A binder for this site on Peroxisome assembly protein 12 from Diploscapter pachys had to reconcile two kinds of chemistry. Exposed leucine, valine and tyrosine side chains offered nonpolar surface, but they lay among acidic residues and backbone groups that are costly to strip of water unless given a new partner.

The target sequence was: MGNTILKKNALWTPPPAPHKLLSEAEVLSLDTYKCPLCLKRRVNDTVLSVSGYVFCFNCIDTHVKRYNACPVTGLASNNQQLIRLYIQ

The starting design, a minibinder of 64 residues, was: QAFFFKSEEAEWKFIQKAEEQIVPILKKRNSRRVRRNIRKLIRYLRRQGSPAALHFARVLEREL

Co-folded model of the target and the binder:
């Protein structure tokens, strides 16, 4: 058979660790106007529906595209679950 | 994906915090687009059906 299945190209890399970046305590103590990811006043308020938390749009969009998880709860997430609360 | 946490106690704590973040936004922004988007979140919460999710949905409805 001429088709070589290159098992070396499925190079072992560990699966990505779950990306829950914040502890429960850090989230619960966060000032209500701040983004949990950048820790600054939110810009373009956006809710991630699977957790109900509000982030900057760019912060959460970048995070879920990269990690496919909520940074607060660790629940599987994607950018289809973003709900914008700002006017463009 | 389900709106679930490791325990009911954790779910209530996180939802209470989420409510504290979102309610001031809704009081400040009352556009038709924002209300439409919040109705999407309410529908999602109702599908999850947990007591905490249903409570959050009721809080959001009061702000519309």
């Amino acid at each position: 058979m001429g088709n070589t299945i290159l098992k070396k190209n499925a190079l072992w890399t560990p699966p990505p660790a779950p990306h829950k970046l914040l502890s429960e305590a850090e989230v619960l103590s966060l000032d209500t106007y701040k983004c949990p990811l950048c820790l600054k006043r939110r810009v373009n308020d956006t809710v991630l529906s699977v957790s109900g938390y509000v982030f900057c749009f760019n912060c959460i969009d970048t995070h879920v595209k990269r990690y496919n998880a909520c940074p607060v709860t660790g629940l599987a997430s994607n950018n289809q679950q973003l709900i914008r609360l700002y006017i463009q | 994906q389900a709106f679930f946490f490791k325990s009911e106690e954790a779910e209530w704590k996180f939802i209470q915090k989420a409510e504290e973040q979102i309610v001031p936004i809704l009081k400040k922004r009352n556009s038709r687009r924002v209300r439409r988007n919040i109705r999407k979140l309410i529908r999602y919460l109702r599908r999850q059906g947990s007591p905490a999710a249903l409570h959050f949905a009721r809080v959001l409805e009061r702000e519309l």

Every structure and every effect on binding described here was predicted by computation, not measured. In the starting model, the binder's first helix ran across target L28, Y53 and V54, the following loop reached target D45, and the second helix lay along target I83 to L85, S49 and V50. Each variant was made from the running best and compared with it.

The swap I25A, in the first helix, was expected to give a weaker binder. Isoleucine had rested against target D45 and L85, and with alanine the binder could not be placed reliably. A lone methyl group was probably too small to cover that surface.

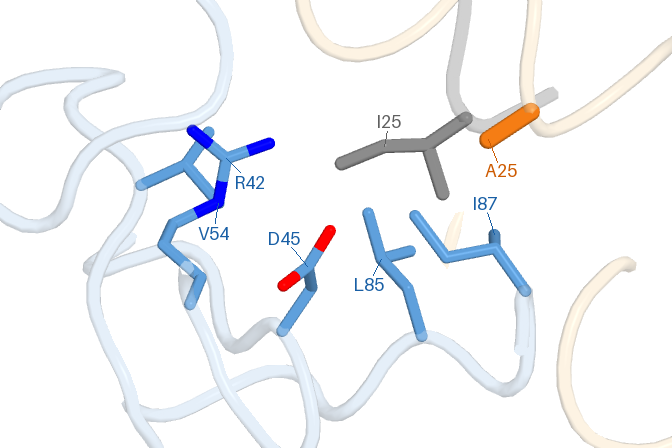
The swap I25A near target D45, V54 and L85, with the old side chain gray, the new one orange and target residues blue. Only one of the repeated predictions is pictured each time, with dashes for its possible hydrogen bonds; some don't hold up in repeat predictions, and the text doesn't count them.

With F5V, F14N and A18L together, the modelled interface deteriorated. Binder F5, in the N-terminal loop, had grazed target S51, while F14 and A18 in the first helix had met target Y53 and G52, respectively. No dependable pose emerged; lost aromatic surface or crowding against the glycine could have been responsible.

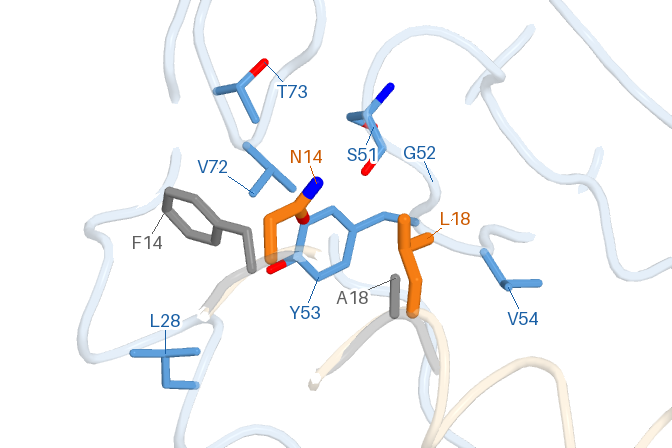
F14N and A18L, laid onto the earlier design's pose, near target G52 and Y53.

Pairing I22V with K40N also produced a weaker predicted binder. Binder I22 had lain against the nonpolar target residues V47, V54 and L85, whereas K40, in the second helix, had only brushed target I83. Both swaps shortened a side chain, but the pose was uncertain and neither could be singled out.

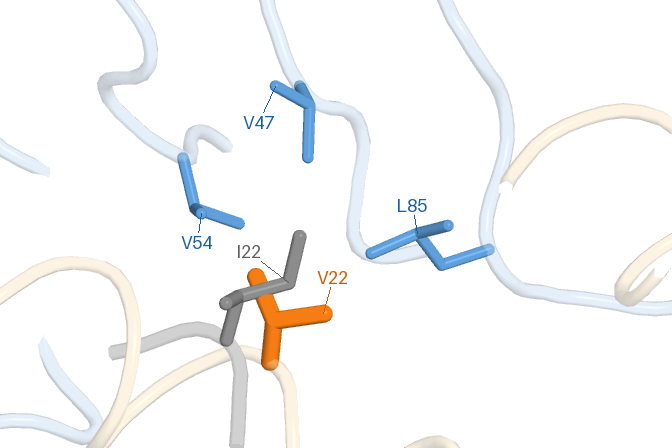
I22V beside target V47, V54 and L85.

The combination of F5Y, K17Q and R29A worsened the modelled interface, leaving the starting design as the running best. Binder K17 had hydrogen-bonded to the backbone of target L28 and L30, and binder R29 had formed a salt bridge with target D45. Removing both positive charges may explain why no convincing pose remained.

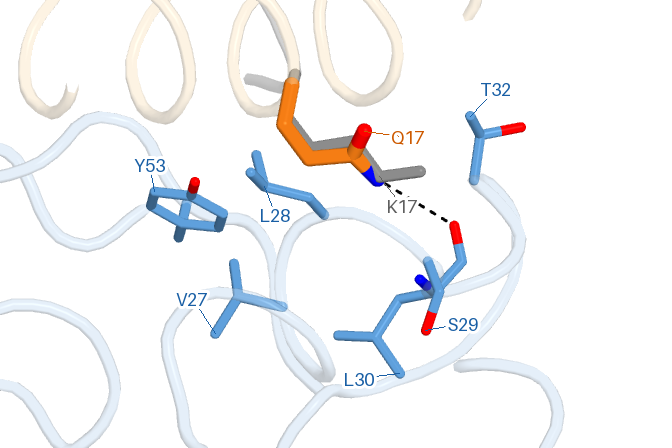
K17Q near target L28, L30 and Y53.

A variant carrying F3A, A10Q and I22V was expected to be a stronger binder and became the running best. Binder position 3 lost its faint contact with target S49 and V50, Q10 only skimmed target E24, and V22 drew back from target V47, V54 and L85. Elsewhere, binder F4, F14 and A18 gained contacts with target T73, V27 and Y53, respectively, while contacts with target I83 and I87 were lost. Redistributed packing may have helped, but no single swap could be credited, and I22V had fared poorly in other company.

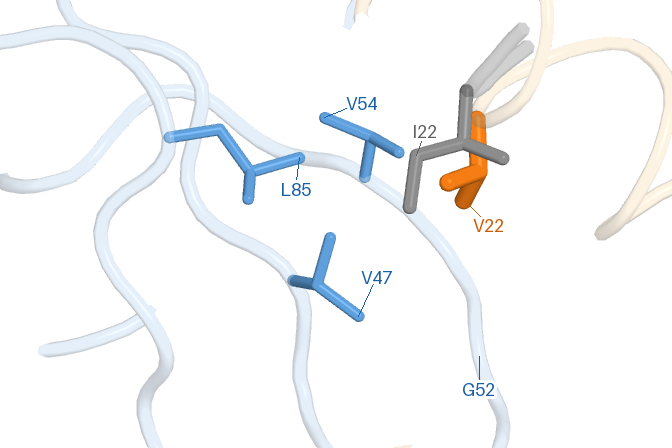
I22V with target V47, G52, V54 and L85.

When K13T was introduced into the first helix, the modelled interface deteriorated. Lysine had leaned on target L28; threonine kept that contact and added target E24. The contacts did not explain the loss, although threonine is less suited to helices and lacks a charge to complement the glutamate.

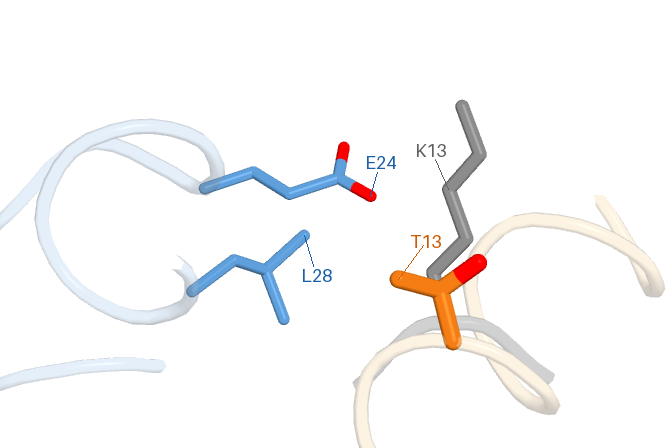
K13T beside target E24 and L28.

The single swap F14Y improved the modelled interface and was carried forward. Tyrosine retained the contacts with target E24, V27 and V72 and the hydrogen bond from its own backbone to target Y53, though packing against Y53 lapsed. Binder F5 also gained target T73. A ring with a hydroxyl plausibly suited this partly polar patch, but no new hydrogen bond appeared in this model.

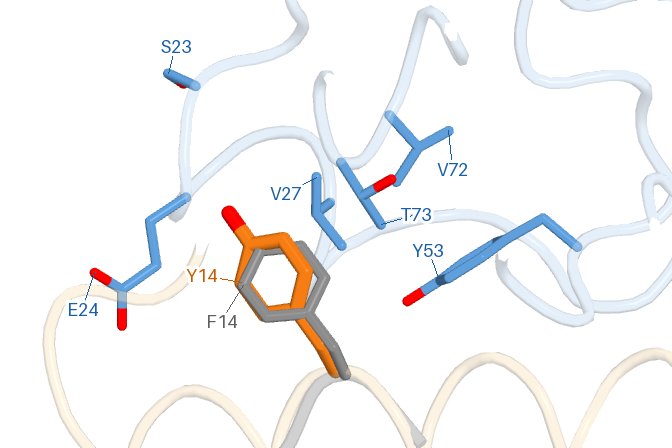
F14Y among target E24, V27, Y53 and V72.

Together, F5Q, E20S and R29V were expected to make a much weaker binder. Binder F5 had touched target T73, E20 had grazed target T32, and R29 had paired with target D45 while resting on Y86. The variant had no trustworthy pose. Valine cannot form a salt bridge, which offered one explanation among several.

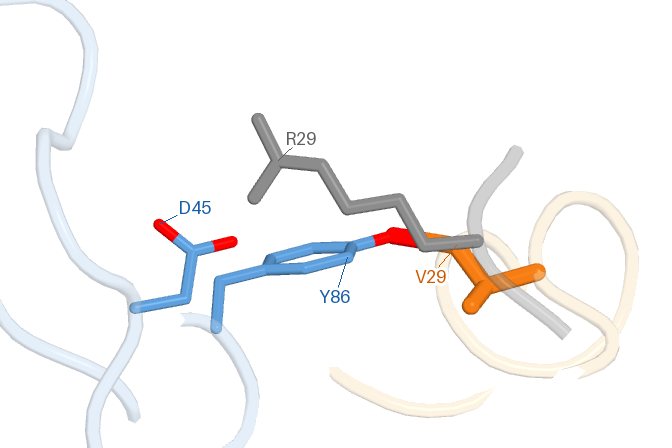
R29V near target D45 and Y86.

With K17Y, the modelled interface deteriorated sharply. Tyrosine still lay against target L28 and Y53, but exchanged lysine's hydrogen bonds to the L28 and L30 backbone for bonding to that of target V54. The binder shifted, and its Y14 left target E24 and V27. This suggested that the lysine amine had helped hold the helix in register.

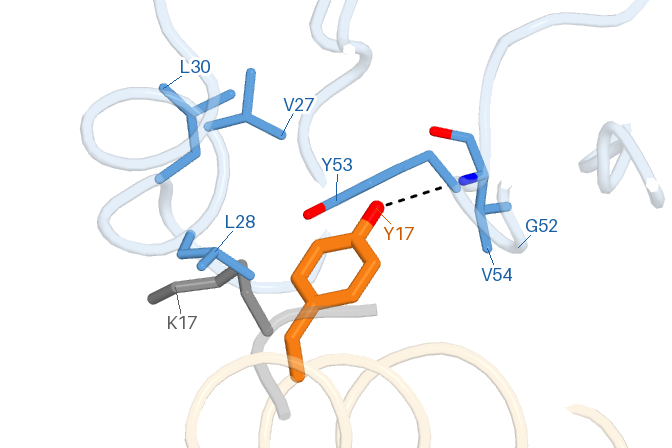
K17Y with target L28, L30, Y53 and V54.

Predicted binding fell steeply with Q21W, R33L and K40T. Binder Q21, in the first helix, had contacted target V54 and hydrogen-bonded to its backbone, whereas R33 and K40 had only brushed target I87 and I83. The binder could no longer be positioned with confidence, perhaps because tryptophan was too bulky, although that swap was not isolated.

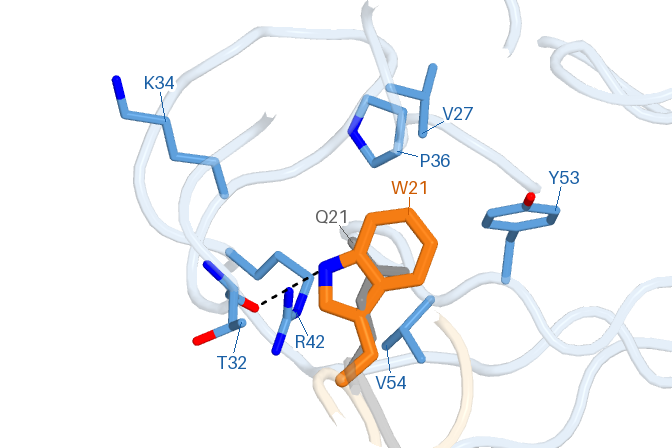
Q21W near target T32, P36, Y53 and V54.

The reversion Y14F, accompanied by K27R, was expected to weaken binding. Phenylalanine recovered its packing against target Y53, binder F5 lost target T73, and binder position 27 made no lasting target contact with either side chain. This mirrored the earlier result for F14Y, and tyrosine stayed.

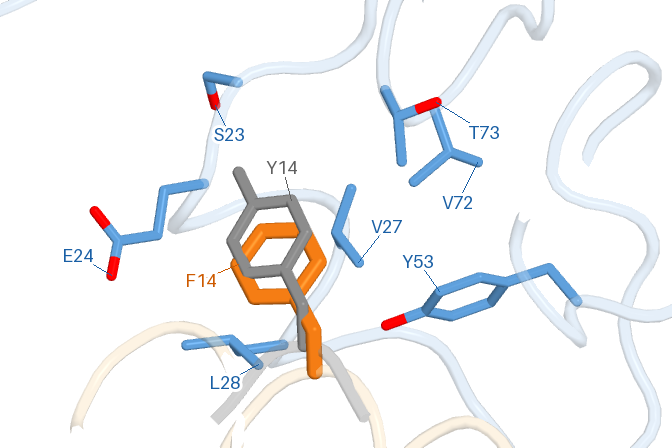
Y14F among target E24, V27, Y53 and V72.

The swap I25L caused a large deterioration in the modelled interface. Leucine met the same target residues as isoleucine, D45, V54 and L85, so the contacts gave no explanation. Taken with the alanine result, this implied that both the size and the branching of isoleucine mattered.

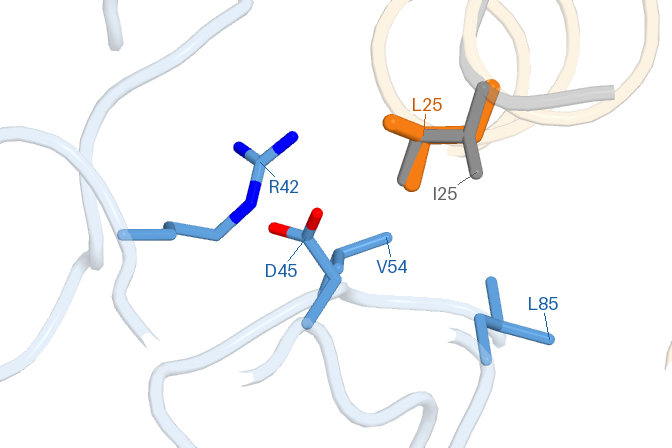
I25L beside target D45, V54 and L85.

A variant with K13F alone was expected to be a far weaker binder. Lysine had lain along target L28, but phenylalanine yielded no reliable pose, despite being a natural partner for leucine. Since threonine had also lost ground, the position seemed to prefer a flexible, positively charged side chain.

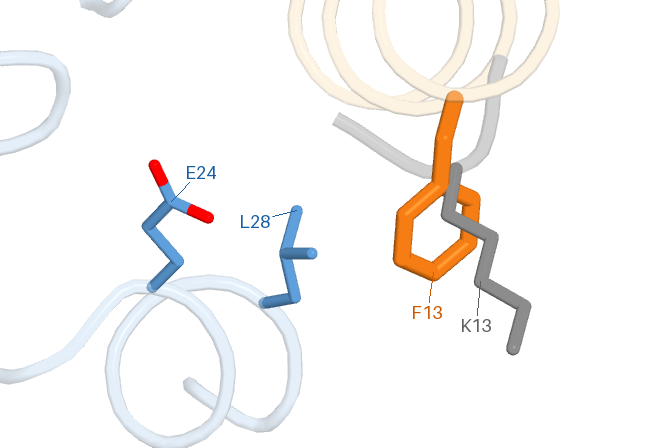
K13F near target E24 and L28.

Combining V22S with I25Q made the modelled interface much worse. Binder V22 had made only glancing contact with target V47, G52 and V54, while I25 had sat against target D45, V54 and L85. The pose became uncertain, conceivably because polar groups now faced a largely nonpolar surface.

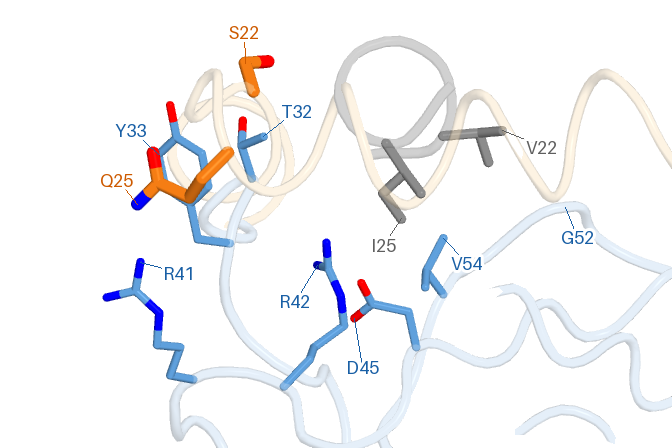
I25Q and V22S, laid onto the earlier design's pose, near target D45, G52 and V54.

With K40R, the design was expected to be a stronger binder, and it became the running best. Where lysine had scarcely reached target I83, arginine settled against it, probably helped by its length and flat guanidinium group. Binder Q21 and V34 also regained target T32 and L85, respectively, although binder R29 lost target Y86.

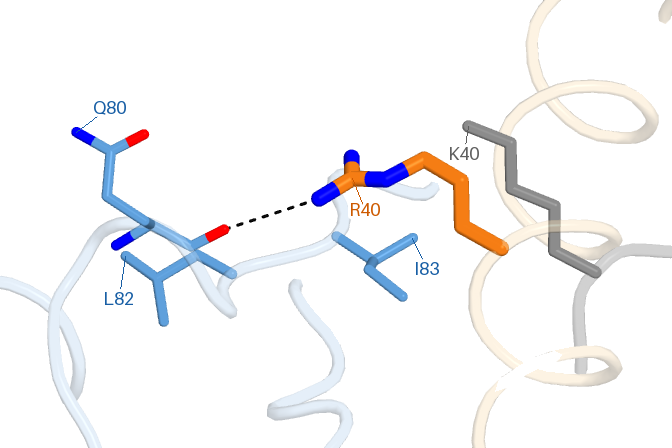
K40R beside target Q80, L82 and I83.

The swap K17I greatly weakened predicted binding. Isoleucine preserved the nonpolar contacts with target L28 and Y53, but its side chain could not hydrogen-bond to the target backbone. The pose moved, and binder Y14 lost its backbone bond to target Y53. Packing alone appeared insufficient at position 17.

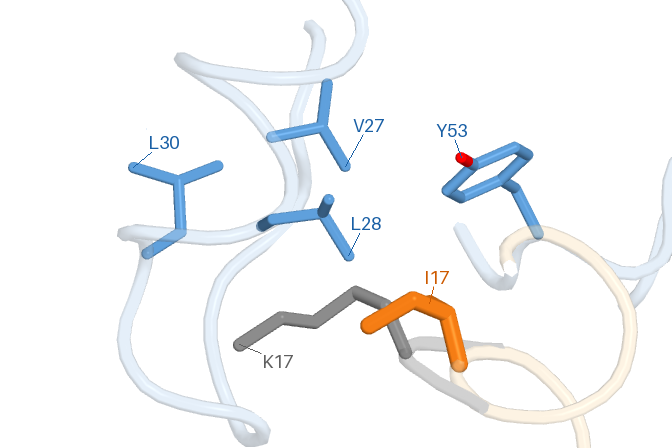
K17I with target V27, L28, L30 and Y53.

Under F5H, K6S and K13M, the modelled interface deteriorated severely. Binder F5 and K13 had contacted target T73 and L28, respectively, while K6 had no regular partner, and the variant gave no credible pose. The result fitted a preference for charge at position 13, but the loop swaps may have contributed.

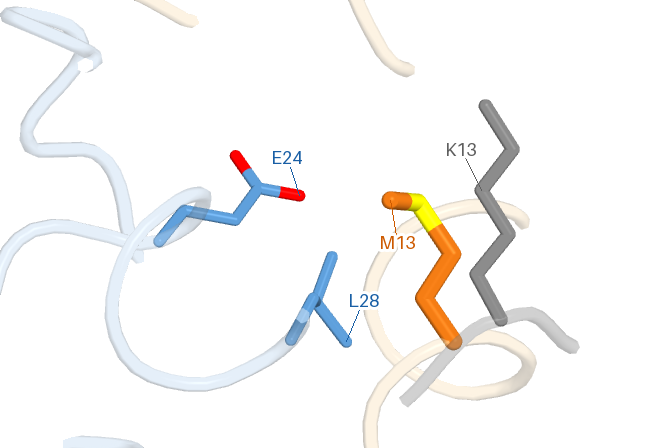
K13M beside target E24 and L28.

The pair K6Q and K17R was expected to give a much weaker binder. Binder position 6 remained unengaged. Arginine hydrogen-bonded to the backbone of target V27 and L30 instead of L28 and L30, the pose shifted, and binder K13 lost target L28. Positive charge at position 17 was apparently not enough without lysine's geometry, though an effect of K6Q could not be excluded.

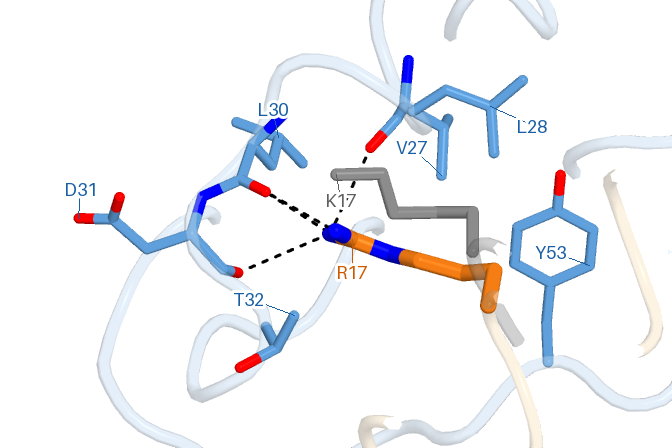
K17R near target V27, L28, L30, T32 and Y53.

With F5Y and Q21M, the modelled interface improved, and both swaps were kept. Binder Y5 met target T73 as phenylalanine had. Methionine gave up glutamine's hydrogen bond to the target V54 backbone, but kept contact with target T32, Y53 and V54 and reached P36; binder Y14 also came to rest against target Y53. Broader nonpolar contact may have outweighed the lost bond, although the two swaps were not separated.

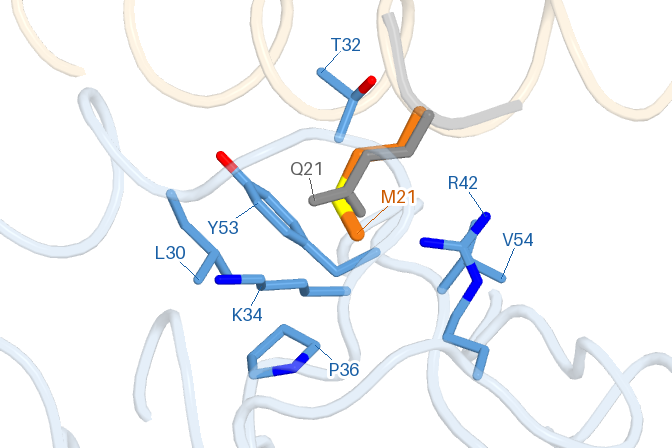
Q21M among target T32, P36, Y53 and V54.

That variant was the best overall. It carried F3A, F5Y, A10Q, F14Y, Q21M, I22V and K40R, and was expected to be a far stronger binder than the starting design. Its interface was predicted with confidence and included hydrogen bonds from binder Q10 to target E24 and from binder Y14 to target K20.

The final sequence was: QAAFYKSEEQEWKYIQKAEEMVVPILKKRNSRRVRRNIRRLIRYLRRQGSPAALHFARVLEREL

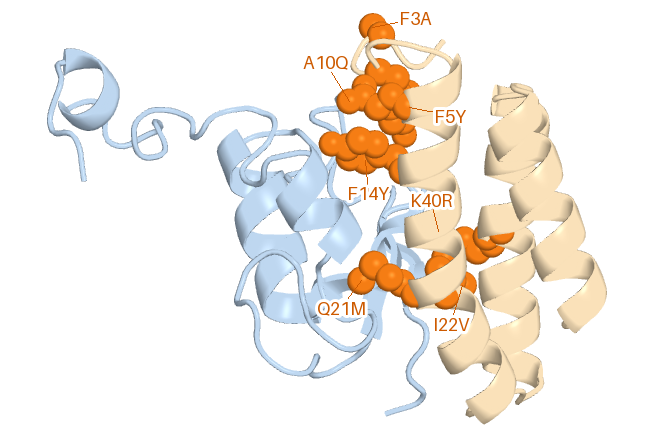
The whole final complex, with the target pale blue, the binder pale orange and the side chains that differ from the start as orange spheres.

Overall, the predictions favored a binder whose first helix combined backbone recognition with closely fitted packing. They preferred lysine at position 17 to bond to the backbone of target L28 and L30, lysine at 13 alongside target L28, tyrosine at 14 over target E24, V27 and V72, and isoleucine at 25 against target V54 and L85. Arginine at 40 was favored on the second helix, against target I83. Support for methionine at 21, a small residue at 18, an aromatic ring at 5 and arginine at 29 opposite target D45 was less direct, since it came from combined swaps. The predictions argued against shrinking or reshaping I25, replacing either K13 or K17 with a nonpolar or aromatic residue and, more tentatively, placing polar side chains at 22 and 25 or tryptophan at 21.